# Fitting a nanobody to a helix of a Halomonas peptidase

A lysine projects from a helix of our target, and the CDR3 loop of our starting nanobody gathers around it. That target is a peptidase M20 dimerisation domain-containing protein from Halomonas.

Target sequence: MHAFLELHIEQGPILERQGASAGVVEGIQGVSWFEVTVSGSANHAGTTPRAMRRDALEGACALATALREAARDSEDRVRFTIGKFAVSPGSVNTIPDQVTFTIDLRHPEAATLKALEAEFNVLAQQTWAGCQATLTSLSRVEPVAFPATLTALLDDTAHELGITAPRLVSGAFHDAIHLANHCPTAMLFVPCRDGLSHHPDEHTELDDAVAGTQLLAASLASLTR

Starting nanobody: QVQLVETGGGLVQAGGSLRLSCVASGGTLNIYYQGWFRQAPGKERDFVAGIGDLKGTTYYQDSVKGRFTISRDNAKNTVYLQMNSLKPEDTAVYYCKAKVDDPRDPSGFDDVWGRGTLVTVSS

Predicted starting complex, target first:
């Protein structure tokens, strides 16, 4: 039975900040994207009393705050981002009648992503500042969990070599995601300078690259025994 | 398949209290959310209160906040709605809902409803 091991830079800041030379990757996080639309009624800003308003911006701000609070976790593993936020009609003197915003939600566990989506659906069913909301799933990408036996082998190998290699989850997609459904798959990370990704100065120090390569080689030797 | 049965409805004087119960039975599917909705005559079914599975977070319609409390007893597979300081406007058929796995789409949901229990609040 064959296995696939991939060595890659982290493309993030965790290993560098921890002073680690390598990392044992537990898996690749999943991603769910949503679009939220909050619908109210446009009217003149100067002449509409508050009790008669269905202000879509007020509703959207309240809903977005509630969604962010629902996504908060004590382990700091949920990634929640509102990356687009559009107000219609977008006129200074007009109460908005529609706001649309997006959510990028990430987590290493599929069950957590699904449970959060269910709570987001419940929140969207409520009325917000007299406004109605809809939540639409745009995309779901399943997380990948690497086999515990392979990650344990990587841990043991790092320990035997005296290499500090804490466990972490990848926040980016790699070739390993494509292979994980076909064979036992695992990954190692090395730190990158200043945690940069997609930057001209993206770089890995020689000592970290050597440690990562030593760990990969020893791990492959252990698998072939 | 999950089935929901509501109990605890009835006639009560304004200012009074009732406790509704919703017992879930059957099925092996995950329940991600349980809640209460109500439908007054001639009106659409409205959200009243809900409780999420992940953290047990509770949610309430503004008009019932401070008067109604939702809670869950996992050992009994039961969700409760404690309704205090009842008003004639609370008169409705109250429905229990659960959001569960869709057995045909593991990324999707199925909604399961109870048959409803009538609450009448007299002035």
């Amino acid at each position: 039975m064959h296995a696939f091991l991939e060595l890659h830079i982290e493309q993030g800041p965790i290993l560098e900040r921890q002073g680690a030379s390598a990392g044992v990757v537990e898996g690749i996080q999943g991603v769910s994207w949503f679009e939220v639309t909050v619908s109210g009624s446009a009217n003149h800003a100067g002449t509409t009393p508050r009790a008669m308003r269905r202000d879509a911006l007020e509703g959207a701000c309240a809903l977005a705050t509630a969604l962010r609070e629902a996504a908060r976790d004590s382990e700091d593993r949920v990634r929640f981002t509102i990356g687009k936020f559009a107000v219609s009609p977008g006129s200074v003197n007009t109460i908005p009648d529609q706001v649309t915003f997006t959510i990028d939600l990430r987590h290493p566990e599929a069950a957590t992503l699904k449970a959060l989506e269910a709570e987001f659906n419940v929140l969207a069913q409520q009325t917000w500042a007299g406004c109605q909301a809809t939540l639409t799933s745009l995309s779901r990408v399943e997380p990948v969990a690497f086999p515990a036996t392979l990650t344990a082998l990587l841990d043991d190998t790092a320990h035997e070599l005296g290499i500090t290699a804490p466990r972490l989850v990848s926040g980016a997609f790699h070739d390993a995601i494509h292979l994980a459904n076909h064979c036992p798959t695992a990954m190692l990370f090395v730190p990158c300078r200043d945690g940069l990704s997609h930057h001209p100065d993206e770089h890995t120090e020689l000592d970290d690259a050597v440690a990562g390569t030593q760990l990969l080689a020893a791990s492959l030797a252990s698998l072939t025994r | 398949q999950v089935q929901l049965v509501e109990t605890g409805g009835g006639l009560v004087q304004a200012g009074g209290s009732l406790r509704l119960s919703c017992v879930a039975s059957g099925g092996t599917l995950n329940i991600y959310y349980q809640g209460w909705f109500r439908q007054a005559p001639g009106k659409e079914r409205d959200f009243v209160a809900g409780i999420g599975d992940l953290k047990g977070t509770t949610y309430y319609q503004d008009s019932v906040k401070g008067r109604f409390t939702i809670s869950r007893d996992n050992a009994k597979n039961t969700v409760y709605l404690q309704m205090n300081s009842l008003k004639p406007e609370d008169t409705a058929v109250y429905y229990c809902k659960a959001k569960v796995d869709d057995p045909r789409d593991p990324s999707g949901f199925d909604d399961v409803w109870g048959r409803g229990t009538l609450v009448t609040v007299s002035s």

We number sequentially along each chain, without an antibody scheme. The lysine is target Lys114, and the site continues along its helix through Ala118, Glu119 and Val122. Every structure and outcome here is computed, with a predicted interface score standing in for experiment. Each candidate carries one or two replacements in the binder and is compared with the reference, the best design so far.

## 1. p.Gly52Lys/p.Phe109Asn

Binder Gly52, in CDR2, grazes target Glu119, while Phe109, in CDR3, rests against target Lys114, Glu117 and Ala118. With lysine and asparagine in their places, the candidate ranks far worse. No reliable binding mode emerges. Crowding at 52 or lost hydrophobic surface at 109 could be responsible, but we cannot separate them.

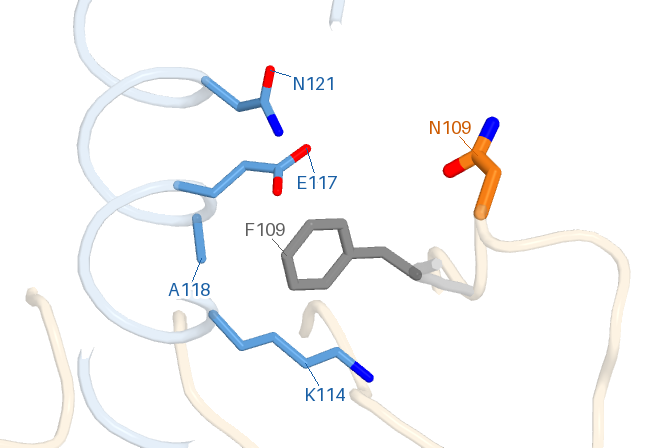
Here p.Phe109Asn is overlaid on the earlier pose, with the old side chain gray, the new one orange, and target Lys114, Glu117, Ala118 and Asn121 blue. Here and below, any dashes link polar atoms that lie close in one sampled model; a bond that most other predictions lack is treated as absent in the text.

## 2. p.Lys55Gln

In CDR2, Lys55 hydrogen-bonds to the target backbone at Glu69, Ala70 and Arg72. Glutamine here is expected to hurt. It keeps only the Arg72 bond, although binder Lys97 gains one to target Gln125. A charged amine probably suits this cluster of backbone carbonyls better than a shorter, neutral amide.

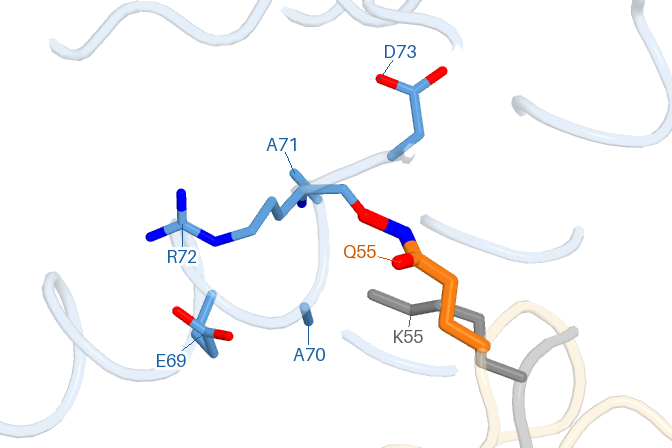
The p.Lys55Gln replacement appears beside target Glu69, Ala70 and Arg72.

## 3. p.Tyr32Leu

Now take CDR1, where Tyr32 lies across target Lys114, Ala115 and Ala118. Leucine is predicted to be very harmful, and the nanobody can no longer be placed with confidence. The small alanines may offer a flat patch that a ring covers better than a branched chain.

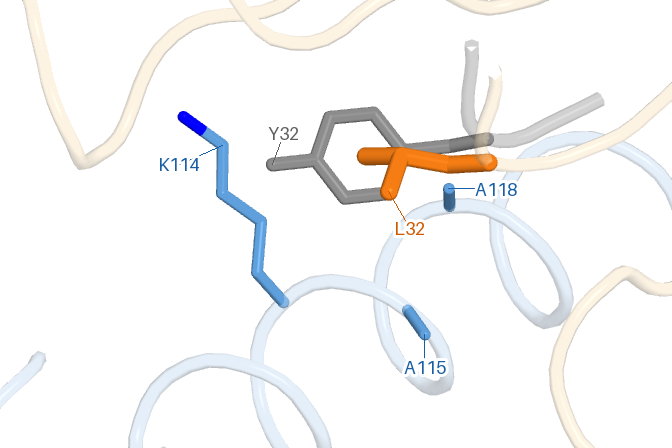
Target Lys114, Ala115 and Ala118 frame p.Tyr32Leu.

## 4. p.Gly52His

We return to binder Gly52, at the edge of target Glu119, and try histidine. This candidate is inferior by the score.

The histidine meets Glu119 and bonds to the target backbone at Ala115, and binder Phe37 and Phe47 reach target Gln125. However, binder Tyr32, Lys55 and Lys99 lose contact with target Ala115, Arg72 and Ala118, respectively. The ring seems to make room at its neighbours' expense.

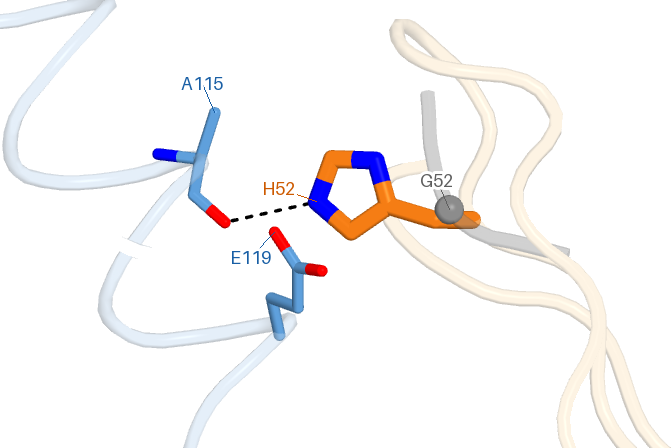
We see p.Gly52His with target Ala115 and Glu119.

## 5. p.Gly52Ala

The same glycine, scarcely reaching target Glu119, now becomes alanine. The candidate ranks better and becomes the reference. The methyl group settles against Glu119, and framework Phe37 gains contact with target Gln125. Alanine plausibly fills a small gap without the disturbance histidine brings.

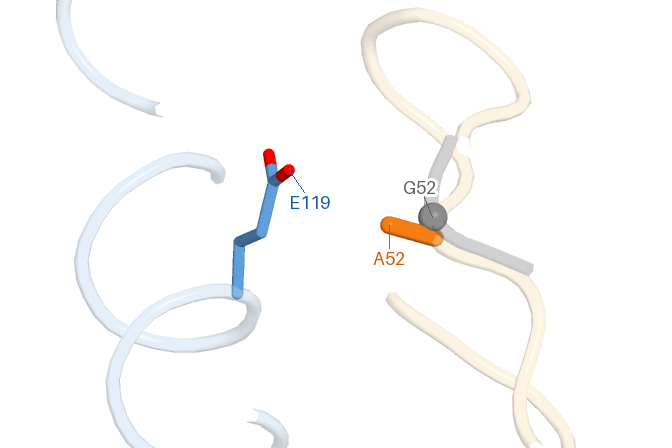
Target Glu119 is drawn next to p.Gly52Ala.

## 6. p.Lys55Pro

In this reference, binder Lys55 bonds to the backbone of target Ala70 and Arg72. Proline is expected to hurt badly, and it yields no trustworthy complex. It cannot donate those hydrogen bonds, and its constrained backbone may also distort CDR2.

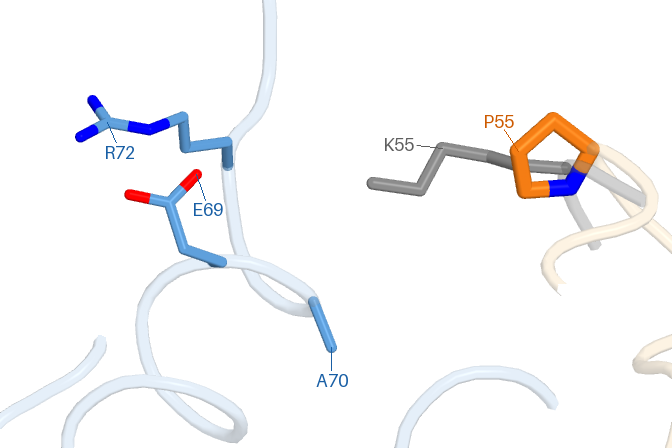
This view shows p.Lys55Pro with target Glu69, Ala70 and Arg72.

## 7. p.Phe109Tyr

Next we add a hydroxyl to binder Phe109, which covers target Lys114, Glu117 and Ala118. The result ranks worse.

Tyrosine still touches Lys114 and Glu117, and it hydrogen-bonds to the backbone of the first and the side chain of the second, but the Ala118 contact disappears. Perhaps the new bonds fail to repay that loss and the cost of stripping water from the hydroxyl.

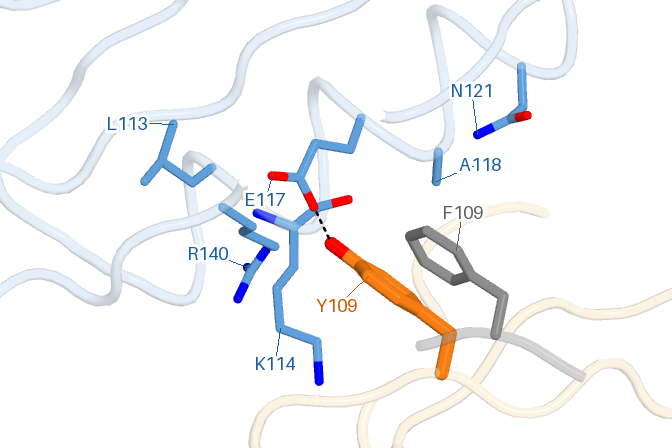
Around p.Phe109Tyr are target Lys114, Glu117, Ala118 and their neighbours.

## 8. p.Thr57Asn

Thr57, in CDR2, only brushes target Glu119. Asparagine is predicted to be helpful, and we carry it forward with Ala52.

Asn57 hydrogen-bonds to Glu119, probably because its amide reaches farther than threonine's hydroxyl. Elsewhere, the backbone of binder Tyr60 bonds to target Gln126, and binder Gln61 bonds to the backbone of target Thr127.

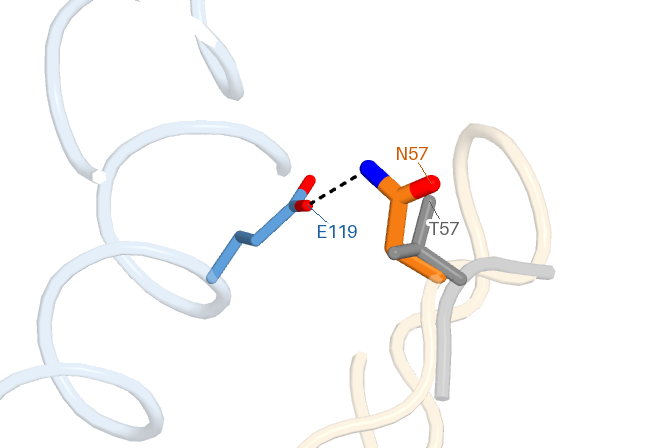
The p.Thr57Asn replacement is shown with target Glu119.

## 9. p.Lys99Leu

In CDR3, Lys99 leans on target Ala118. With leucine there, the candidate is inferior by the score.

The Ala118 contact survives, and binder Ser107 meets target Arg140. Yet binder Phe47 leaves target Val122 and Gln125, and binder Tyr60 loses its bond to target Gln126. The cost may come from a shift that loosens the framework end of the interface.

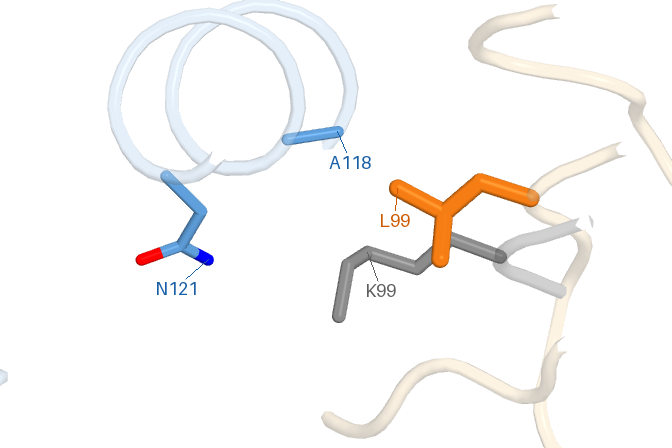
Target Ala118 and Asn121 accompany p.Lys99Leu.

## 10. p.Ala52Tyr/p.Tyr59Lys

Both replacements fall in CDR2. Ala52 sits against target Glu119, while Tyr59 bonds to that glutamate and lies along it, Val122 and Leu123. Together they are predicted to be very harmful.

Tyr52 touches Glu119 and Val122, but Lys59 finds no lasting partner. Binder Asn57 loses its Glu119 bond and Phe47 some packing, despite gains at Lys99 and Ser107. Bulk at 52, the missing ring at 59, or both could explain the result.

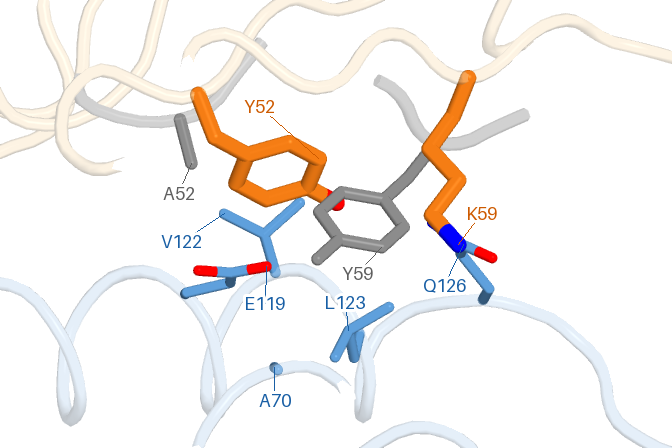
We see p.Ala52Tyr/p.Tyr59Lys near target Glu119, Val122, Leu123 and Gln126.

## 11. p.Phe109Leu

Binder Phe109, over target Lys114, Glu117 and Ala118, now becomes leucine. This is predicted to be harmless, ranking about level, and the reference keeps phenylalanine. Leucine covers the same residues while nearby contacts reshuffle. Given the tyrosine result, nonpolar character seems to matter more here than aromaticity.

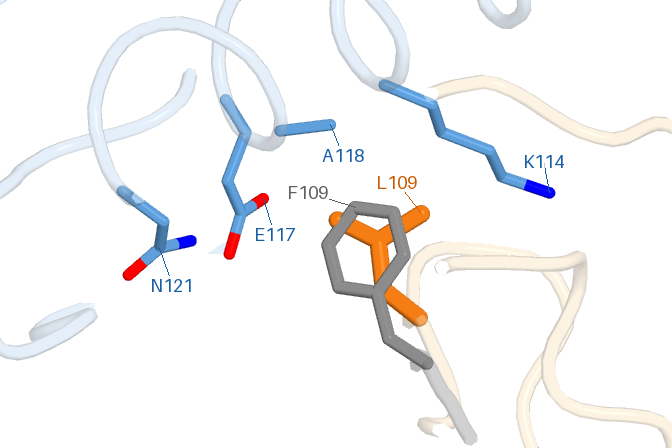
Target Lys114, Glu117, Ala118 and Asn121 surround p.Phe109Leu.

## 12. p.Asn57Ser/p.Asp101Tyr

Binder Asn57 bonds to target Glu119, and Asp101, in CDR3, forms a salt bridge with target Lys114. With serine and tyrosine, the candidate ranks far worse, and its placement is uncertain. Serine may be too short, and tyrosine lacks the complementary charge, but neither can be blamed alone.

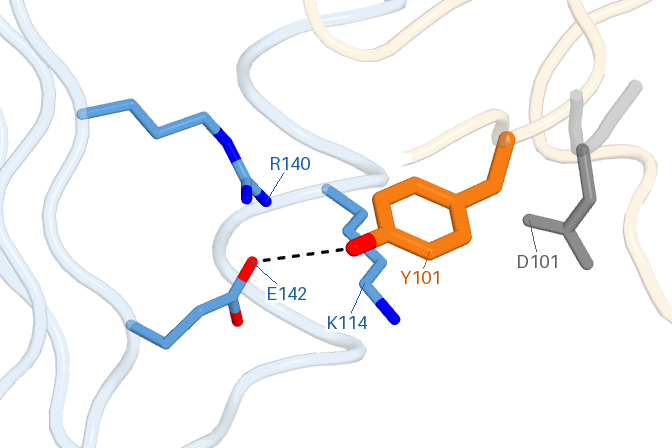
The p.Asp101Tyr replacement appears with target Lys114, Arg140 and Glu142.

## 13. p.Arg104Glu

Here we reverse the charge of Arg104, a CDR3 residue with no stable partner on the target. The candidate ranks about the same, so the reference stands. Glutamate finds no partner either, which suggests this position lies outside the interface.

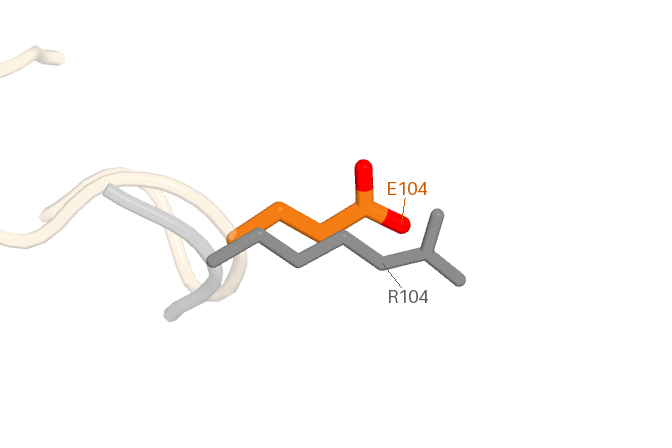
This view shows p.Arg104Glu, with no target residue near enough to draw.

## 14. p.Lys55Tyr

Binder Lys55, bonded to the target backbone at Ala70 and Arg72, now becomes tyrosine. The candidate is far inferior by the score and has no dependable binding mode. A bulky, neutral ring presumably cannot reproduce the fit of a flexible, charged side chain.

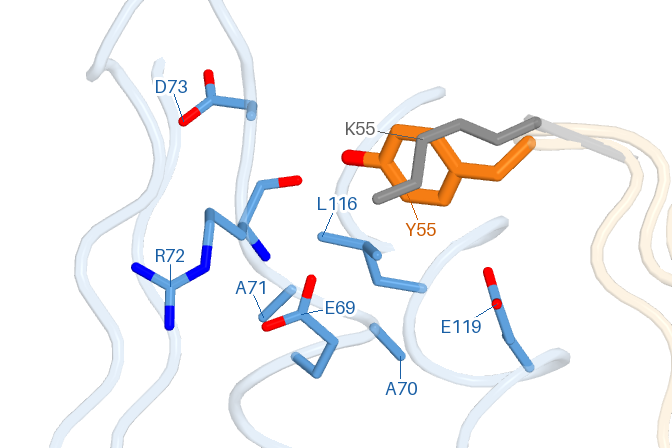
Overlaid on the earlier pose, p.Lys55Tyr is shown near target Glu69, Ala70 and Arg72.

## 15. p.Tyr33Ala/p.Asp111Glu

Tyr33, in CDR1, contacts target Val122, whereas Asp111, in CDR3, has no persistent target contact. Replacing them with alanine and glutamate is expected to help, and both enter the reference.

Ala33 merely skims target Ala118 and Val122, Glu111 stays unengaged, and binder Lys99 gains contact with target Asn121. Removing the ring might relieve crowding, but the contacts do not clearly explain the gain, and neither replacement is tested alone.

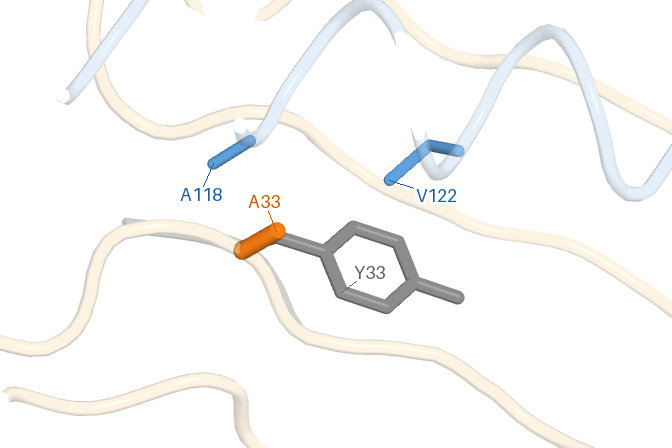
Target Ala118 and Val122 are drawn beside p.Tyr33Ala.

## 16. p.Ala33Phe/p.Gly108Thr

Binder Ala33 hardly reaches target Ala118 and Val122, and Gly108, in CDR3, bonds through its backbone to target Lys114. With phenylalanine and threonine, the candidate ranks worse.

Phe33 meets Val122 and Thr108 keeps the backbone bond, but binder Tyr32, Phe47 and Lys99 lose target Ala118, Gln126 and Asn121, respectively. A ring at 33 may crowd its neighbours, or threonine may strain the loop.

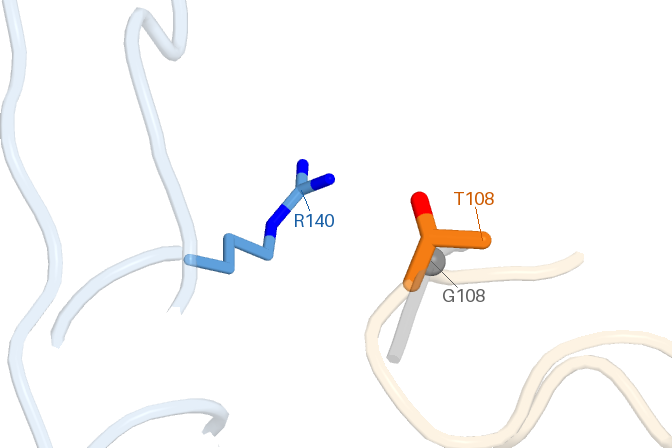
We see p.Gly108Thr with target Arg140.

## What this target wants

The best design is candidate 15, carrying p.Tyr33Ala/p.Gly52Ala/p.Thr57Asn/p.Asp111Glu. It ranks far better than the start, and its interface is predicted with confidence.

Final nanobody: QVQLVETGGGLVQAGGSLRLSCVASGGTLNIYAQGWFRQAPGKERDFVAGIADLKGNTYYQDSVKGRFTISRDNAKNTVYLQMNSLKPEDTAVYYCKAKVDDPRDPSGFDEVWGRGTLVTVSS

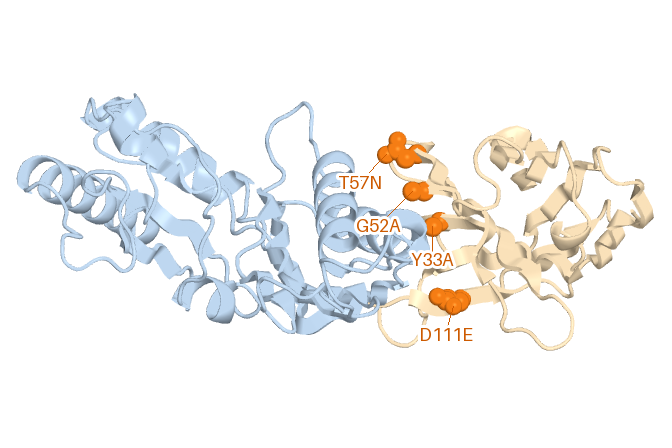
The whole final complex shows the target in pale blue, the binder in pale orange, and side chains changed from the start as orange spheres.

Around target Lys114, the predictions favor an aromatic Tyr32 and a nonpolar phenylalanine or leucine at binder position 109. The best design also retains the Asp101 salt bridge and backbone bonds from Pro106 and Gly108.

Around target Glu119, they favor a small alanine at binder position 52 and hydrogen-bond donors in Asn57 and Tyr59, though Tyr59, like Asp101, is only replaced as part of a pair. Binder Lys55 is preferred over every alternative tried against the backbone of target Ala70 and Arg72. Framework Phe37, Phe47 and Gln61 complete the modelled interface between target Val122 and Thr127.

The predictions argue against bulk at 52, polar groups at 109, losing the lysine at 55 or the ring at 32, and, more tentatively, a ring at 33. They tend to favor modest additions that leave neighbouring contacts intact, since a new hydrogen bond alone does not ensure a better rank.